The target is the ubiquitin-conjugating enzyme variant MMS2: MSKVPRNFRLLEELEKGEKGFGPESCSYGLADSDDITMTKWNGTILGPPHSNHENRIYSLSIDCGPNYPDSPPKVTFISKINLPCVNPTTGEVQTDFHTLRDWKRAYTMETLLLDLRKEMATPANKKLRQPKEGETF

The starting antibody Fv, numbered sequentially along each chain, is: VH: EVQLVQSGAEVKKPGESLKISCKGSGYTFTLYAIAWVRQMPGKGLEWMGMIVISELFARYSPSFQGQVTISADKSITTAYLQWSSLKASDTAMYYCARRYLLGSSIEDYWGQGTLVTVSS VL: DIVMTQTPLSSPVTLGQPASISCRSSQSLLVRNGDTYLSWLQQRPGQPPRLLIYKVSNRYSGVPDRFSGSGAGTDFTLKISRVEAEDVGVYYCMQSSTLLDTFGGGTKVEIK

The predicted pose of the binder on its target:
Amino acid sequence: MSKVPRNFRLLEELEKGEKGFGPESCSYGLADSDDITMTKWNGTILGPPHSNHENRIYSLSIDCGPNYPDSPPKVTFISKINLPCVNPTTGEVQTDFHTLRDWKRAYTMETLLLDLRKEMATPANKKLRQPKEGETF
Amino acid sequence: EVQLVQSGAEVKKPGESLKISCKGSGYTFTLYAIAWVRQMPGKGLEWMGMIVISELFARYSPSFQGQVTISADKSITTAYLQWSSLKASDTAMYYCARRYLLGSSIEDYWGQGTLVTVSS
Amino acid sequence: DIVMTQTPLSSPVTLGQPASISCRSSQSLLVRNGDTYLSWLQQRPGQPPRLLIYKVSNRYSGVPDRFSGSGAGTDFTLKISRVEAEDVGVYYCMQSSTLLDTFGGGTKVEIK
């Protein structure tokens, strides 16, 4: 079987995101519904319970370049967050974050959003002082 | 004007191969999919699968996976439906339709149909 | 696969009277963006199908306003307010909420 090409893979991810079959704690969709290249996406993460992120909704920008899914997307928080894997000036998720560093073709935007949420809930991170809710980078 | 023009009716015997065509015109062919739909005599519509033209990648309904091949040639804006070995149960009308990939996700323009008759 | 079930199988109708066709899906066709990917097709005798209604209630270009669609979730209805002779044919609902489109079994509208 030949591997699923980029645009078909993105159609499958769009289907799952639009149907809401993924976890309720994360969502994603096209930034522009007319973008036939399916490059620019919006993502959201609900801050995990029992953390200083709790009840916050984080907005992210996800850029699926021409080599996606063989290469990872570029991911940038729009909502301010204090998280070590996120550049405190730009909001960009650092390329040494384990999901991006060890990226595999089988990973999806959902995988990435869930792994970022999990990172917020780690013992090291769950009590980090957070910026004022609603601020953006 | 958007048009989908299919190849003419076919009369075949069981075990023969067949490739029927659907030529699109009046729109940017690579921005859409072409879906294939079967209608057996006196029966309803059955969605067989589609090809995403930009990537020439087909997705099949489970009932048709491995039974047919869907393909296309971008240079002549034509999609194909192909059997390697026809069965009498393949006797049907076959329609192609243009399908949106994004937005409405509909089949908005339909070909005229190709009647395929498979009999001994 | 999402199963689409239509009722009735046949709807004989007097000219000028209304017709109503039901379609039920095995799961919700509502997607997270708020759209519902349910369409209605008409197939007149000897003709290819043609699109009538998309996203539940939107009439496609050139479709007379006597055709209307309604519904939500899993239950949908096509109505013809005053049936005309040219409305004879078979009507199909179709879902396209996944990359595997599926049709209902069809409802034949005929003049009695």

All structures and binding outcomes here come from computed predictions, not measurements.

In step 1, the VH V52L variant is predicted to engage the target more strongly than the starting design, and it becomes the baseline. In CDR-H2, V52 touches target F8, whereas leucine reaches both N7 and F8. The longer hydrophobic side chain probably fills the space beside this helix better.

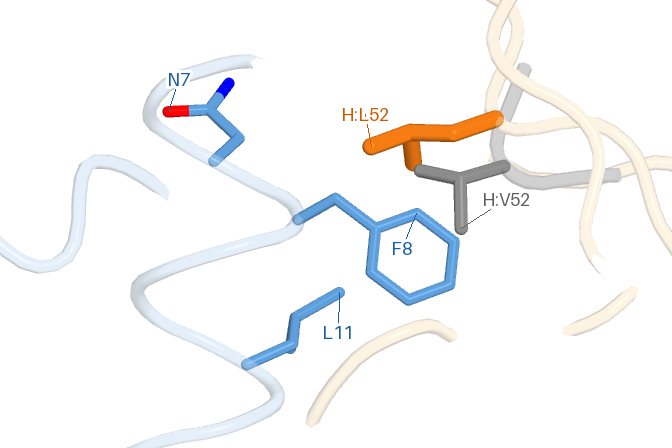
VH V52L beside target N7, F8 and L11, with the old side chain gray, the new one orange and target residues blue. In every panel, a dashed line is a polar contact in that particular model; some don't hold up in repeat predictions, and the text doesn't count them.

In step 2, the binder with VH E55F is predicted to underperform the baseline. E55 rests against target P5 and N7 and hydrogen-bonds to the backbone of R6, N7 and F8, apparently capping the helix. Phenylalanine cannot make these bonds, and the binder adopts a different pose, with F55 against target E24 to S27, T44 and L46. E55 stays.

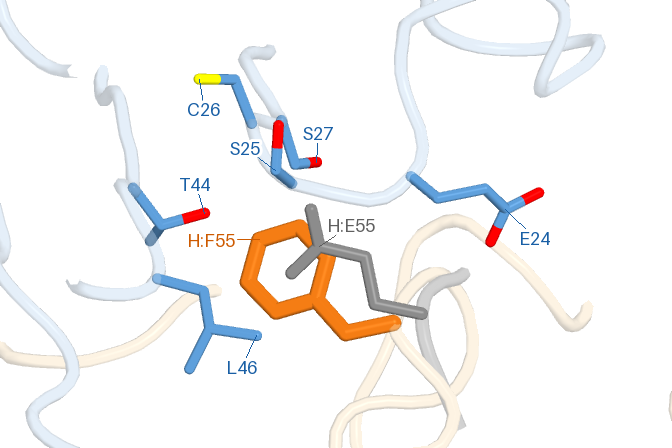
VH E55F near target E24 to S27, T44 and L46, with the old binder overlaid on the new pose.

For step 3, consider VH F57Y with VH S105R. Predicted affinity rises greatly, and both mutations join the baseline. Tyrosine keeps the phenylalanine's contacts with target V4, P5 and F8. In CDR-H3, S105 has no stable partner, while arginine forms a salt bridge with target E18. That charge pair is a plausible source of the gain, although neither mutation is tested alone.

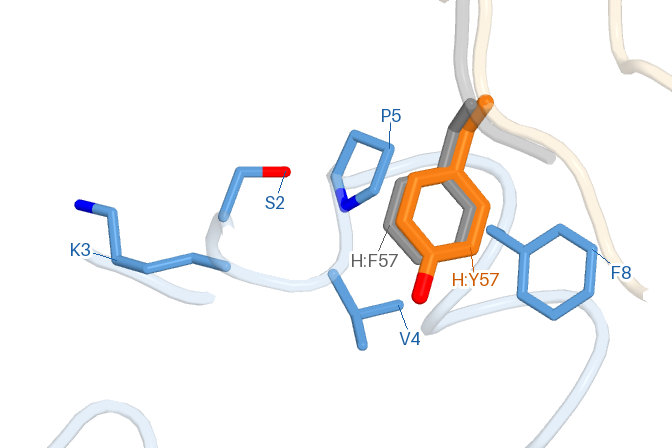
VH F57Y beside target V4, P5 and F8.

With VH L52V, L102N and R105K in step 4, predicted binding worsens. Valine keeps target F8 but loses L11, which L52 touches in this baseline. In CDR-H3, N102 retains target L30 and M38 and trades packing on I36 for hydrogen bonds to the S33 and D35 backbone. Lysine preserves the bridge to target E18. Reduced hydrophobic packing may explain the decline, and the baseline stands.

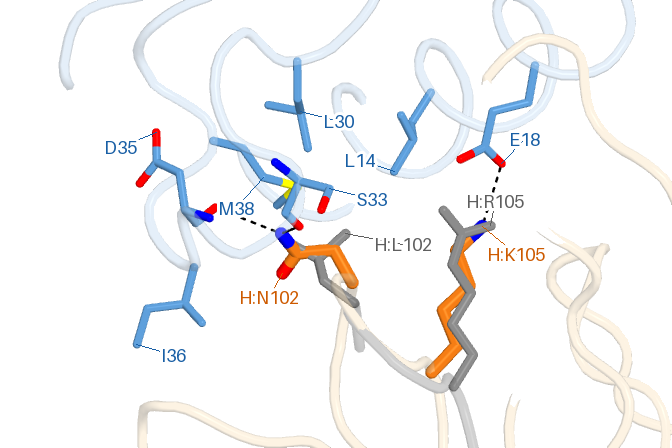
VH L102N and R105K with target E18, L30, S33, D35, I36 and M38.

In step 5, the variant with VH E55S, VH Y57F and VL R32P is predicted to engage the target far less strongly and is discarded. No reliable pose emerges, so its contacts are unknown. In the baseline, CDR-L1 R32 shares a backbone hydrogen bond with target E18, touches G20 and pairs with E24. Proline lacks both the charge and the backbone NH, while serine may be too short to cap the helix.

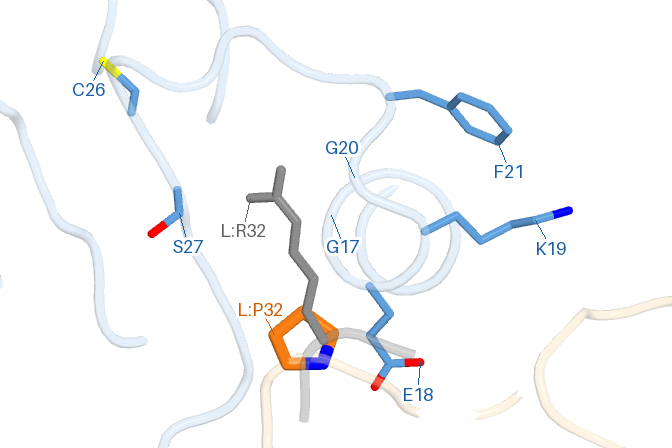
VL R32P beside target G17 to F21.

In step 6, the binder with VH L56G and VL N33D underperforms the baseline in the prediction and is dropped. VH position 56 makes no lasting contact with either side chain. VL N33 hydrogen-bonds to target E18, whereas aspartate puts a negative charge beside that glutamate. Repulsion is a likely cost, although glycine could also loosen CDR-H2.

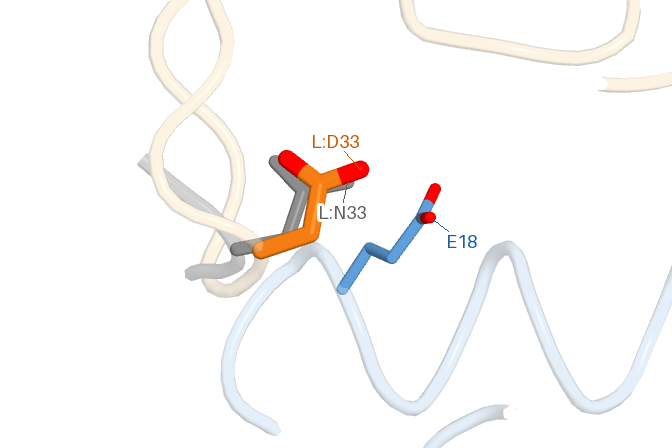
VL N33D beside target E18.

For step 7, consider VH L102N with VL V31Y and L99M. Computed affinity falls sharply, and none is kept. VH N102 again bonds to the target backbone, now losing both I36 and M38. VL Y31 adds target K19 to the E18 contact, and M99 in CDR-L3 retains target F8, L11 and E12. Nearby, VL R32 loses its bridge to target E24. The polar residue at VH 102 is again a suspect, but its effect is not isolated.

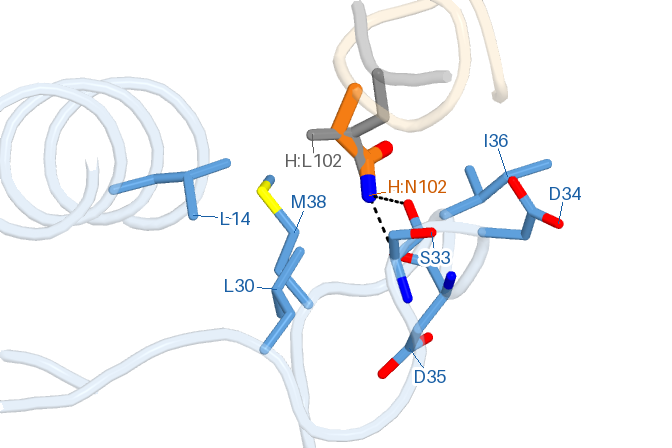
VH L102N among target L30, S33, D35, I36 and M38.

With VH I53V and VL Y37F in step 8, predicted binding holds at about the same level, leaving the baseline unchanged. Neither position touches the target consistently before or after these conservative mutations. The hydrogen bond from VL N33 to target E18 disappears, suggesting that it is dispensable.

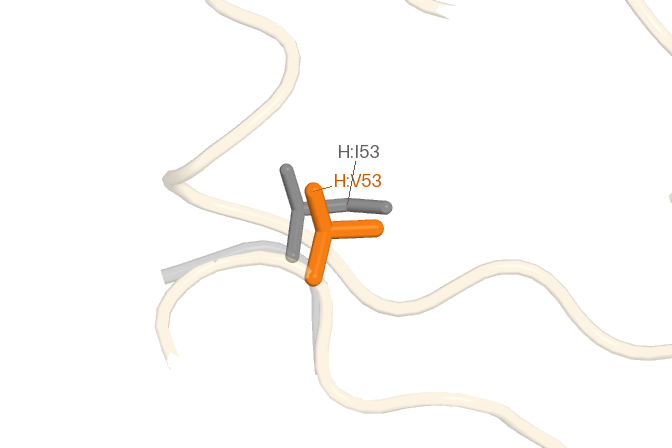
VH I53V, with no target residue close enough to draw.

In step 9, the variant with VH L102Y and VL R32K is expected to engage the target far less strongly and is set aside. Tyrosine keeps target L30 and M38, adds L11 and S33, and replaces packing on I36 with hydrogen bonds to the D35 and I36 backbone. Lysine retains the backbone bond to target E18 but loses G20 and the E24 bridge. Either the bulky ring or the loss of arginine's reach could be responsible.

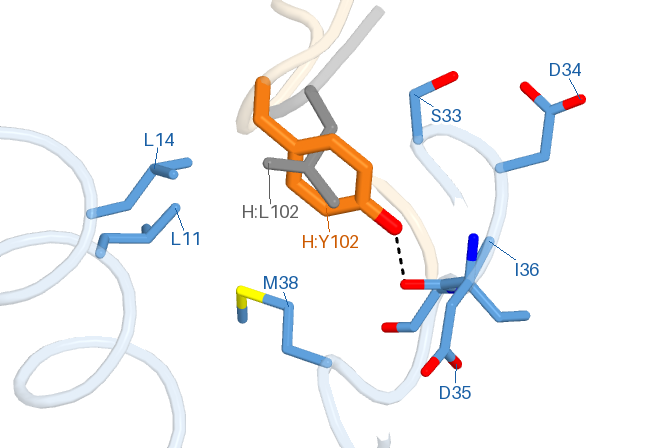
VH L102Y among target L11, S33, D35, I36 and M38.

In step 10, the binder with VH R59Y and L102Y is predicted to underperform the baseline by a wide margin. In CDR-H2, Y59 still lies against target F8 but forfeits arginine's salt bridge with E12. Y102 keeps all of leucine's partners and adds others, while VL R32 loses its bridge to target E24. The added contacts apparently fail to offset lost charge pairs or possible crowding, and neither mutation is retained.

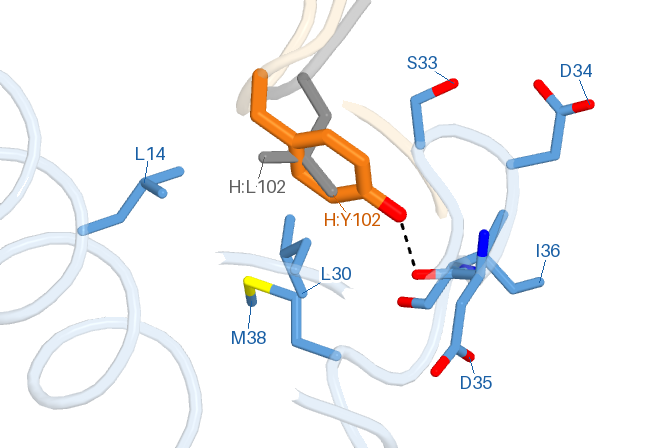
VH L102Y beside target L30, D35, I36 and M38.

For step 11, consider VH G103Y with VL L99K. Modelled affinity is much lower, and the baseline stands. VH G103 only grazes target S33 and D34, while VL L99 sits against target F8, L11 and E12. The variant cannot be placed with confidence, so contacts offer no explanation. Tyrosine might crowd the target loop, and lysine would bring charge to a largely hydrophobic patch.

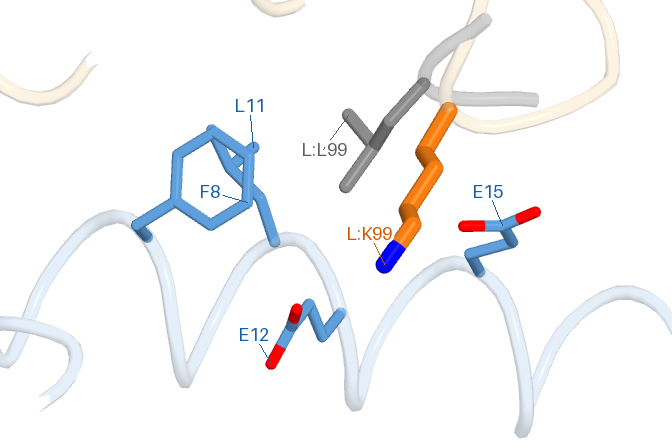
VL L99K near target F8, L11, E12 and E15, with the variant overlaid on the earlier design's pose.

With VH E55D, VH R105Y and VL R32L in step 12, predicted binding worsens markedly, and all are rejected. The shorter aspartate bonds to the backbone of target N7 and F8 but misses R6. Tyrosine replaces the bridge to target E18 with a hydrogen bond. Leucine keeps its backbone bond and gains target K19 but cannot pair with E24. Together, the losses suggest that this acidic surface favors positive partners.

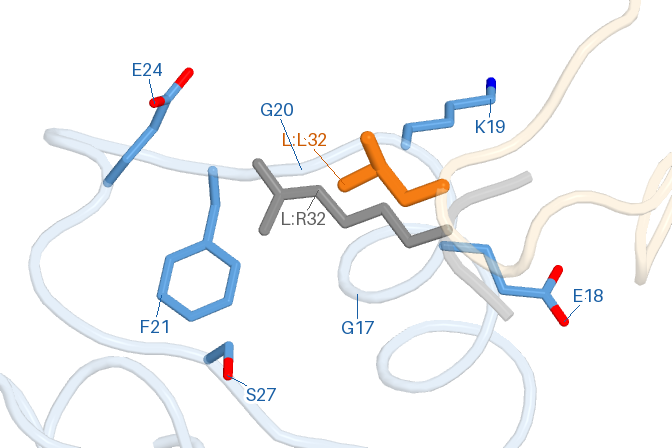
VL R32L beside target E18, K19, G20 and E24.

In step 13, the variant with VH E55M and VL N33K is predicted to engage the target far less strongly and is not kept. Its pose is too uncertain to assign contacts. The mutations remove the carboxylate that bonds to the backbone of target R6 to F8 and the amide that bonds to E18. Loss of the helix cap would fit the E55F result, though lysine may contribute.

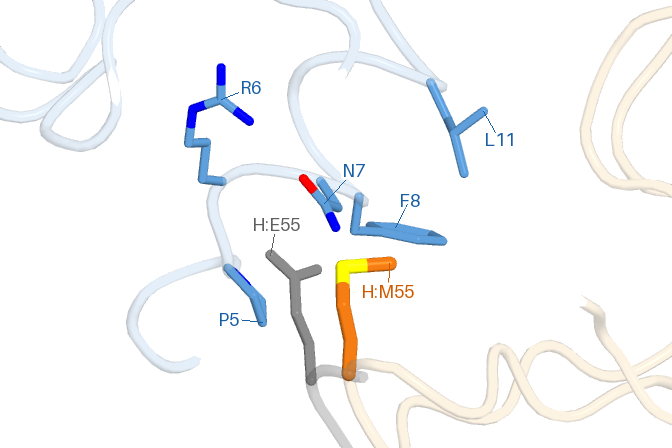
VH E55M beside target P5 to F8.

In step 14, the binder with VH L31N, VH Y100R and VL N33H is predicted to outbind the baseline and replaces it. In CDR-H1, N31 settles against target I36, which leucine only brushes. VH position 100 has no stable contact before or after, and VL H33 gives up the bond to target E18. Elsewhere, VH S54 gains a hydrogen bond to target N7, while VH L52, L101 and L102 lose some packing. These contacts do not clearly explain the gain, though arginine might add longer-range attraction to the acidic surface.

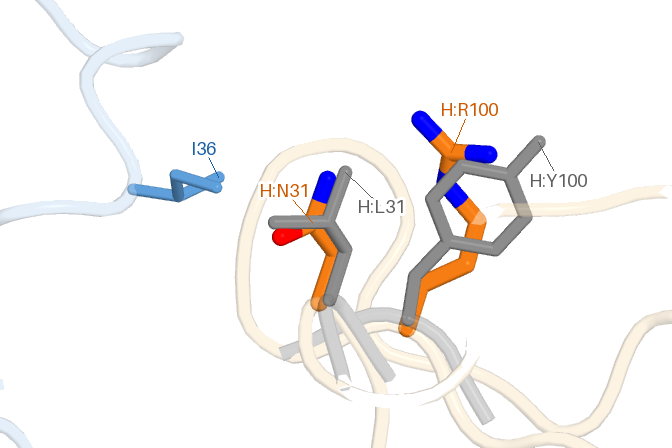
VH L31N and Y100R with target I36.

The best design carries VH L31N, V52L, F57Y, Y100R and S105R with VL N33H. It has a confidently modelled interface and is predicted to bind far better than the start: VH: EVQLVQSGAEVKKPGESLKISCKGSGYTFTNYAIAWVRQMPGKGLEWMGMILISELYARYSPSFQGQVTISADKSITTAYLQWSSLKASDTAMYYCARRRLLGSRIEDYWGQGTLVTVSS VL: DIVMTQTPLSSPVTLGQPASISCRSSQSLLVRHGDTYLSWLQQRPGQPPRLLIYKVSNRYSGVPDRFSGSGAGTDFTLKISRVEAEDVGVYYCMQSSTLLDTFGGGTKVEIK

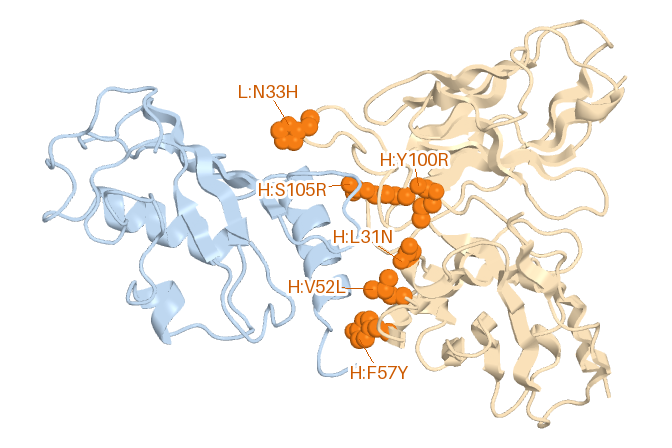
The final complex, with the target pale blue, the binder pale orange and side chains that differ from the start as orange spheres.

Against MMS2, the predictions favor hydrophobic packing around target F8, supplied by leucine at VH 52 and VL 99 and an aromatic ring at VH 57. They favor glutamate at VH 55 to bond with the backbone at the start of the same helix. Target E12 and E18 are best matched by arginines at VH 59 and 105, while arginine at VL 32 lies along target E18 and G20 and sometimes reaches E24. Leucine at VH 102 suits target L30 and I36.

The predictions argue against removing the VH 55 carboxylate, neutralizing those arginines, placing an acid beside target E18 or charging VL 99. Asparagine and tyrosine at VH 102 also appear only in variants predicted to be weaker, despite their extra hydrogen bonds. Only VH 52 and 55 are tested by single mutations, so the other preferences remain inferences from combined changes.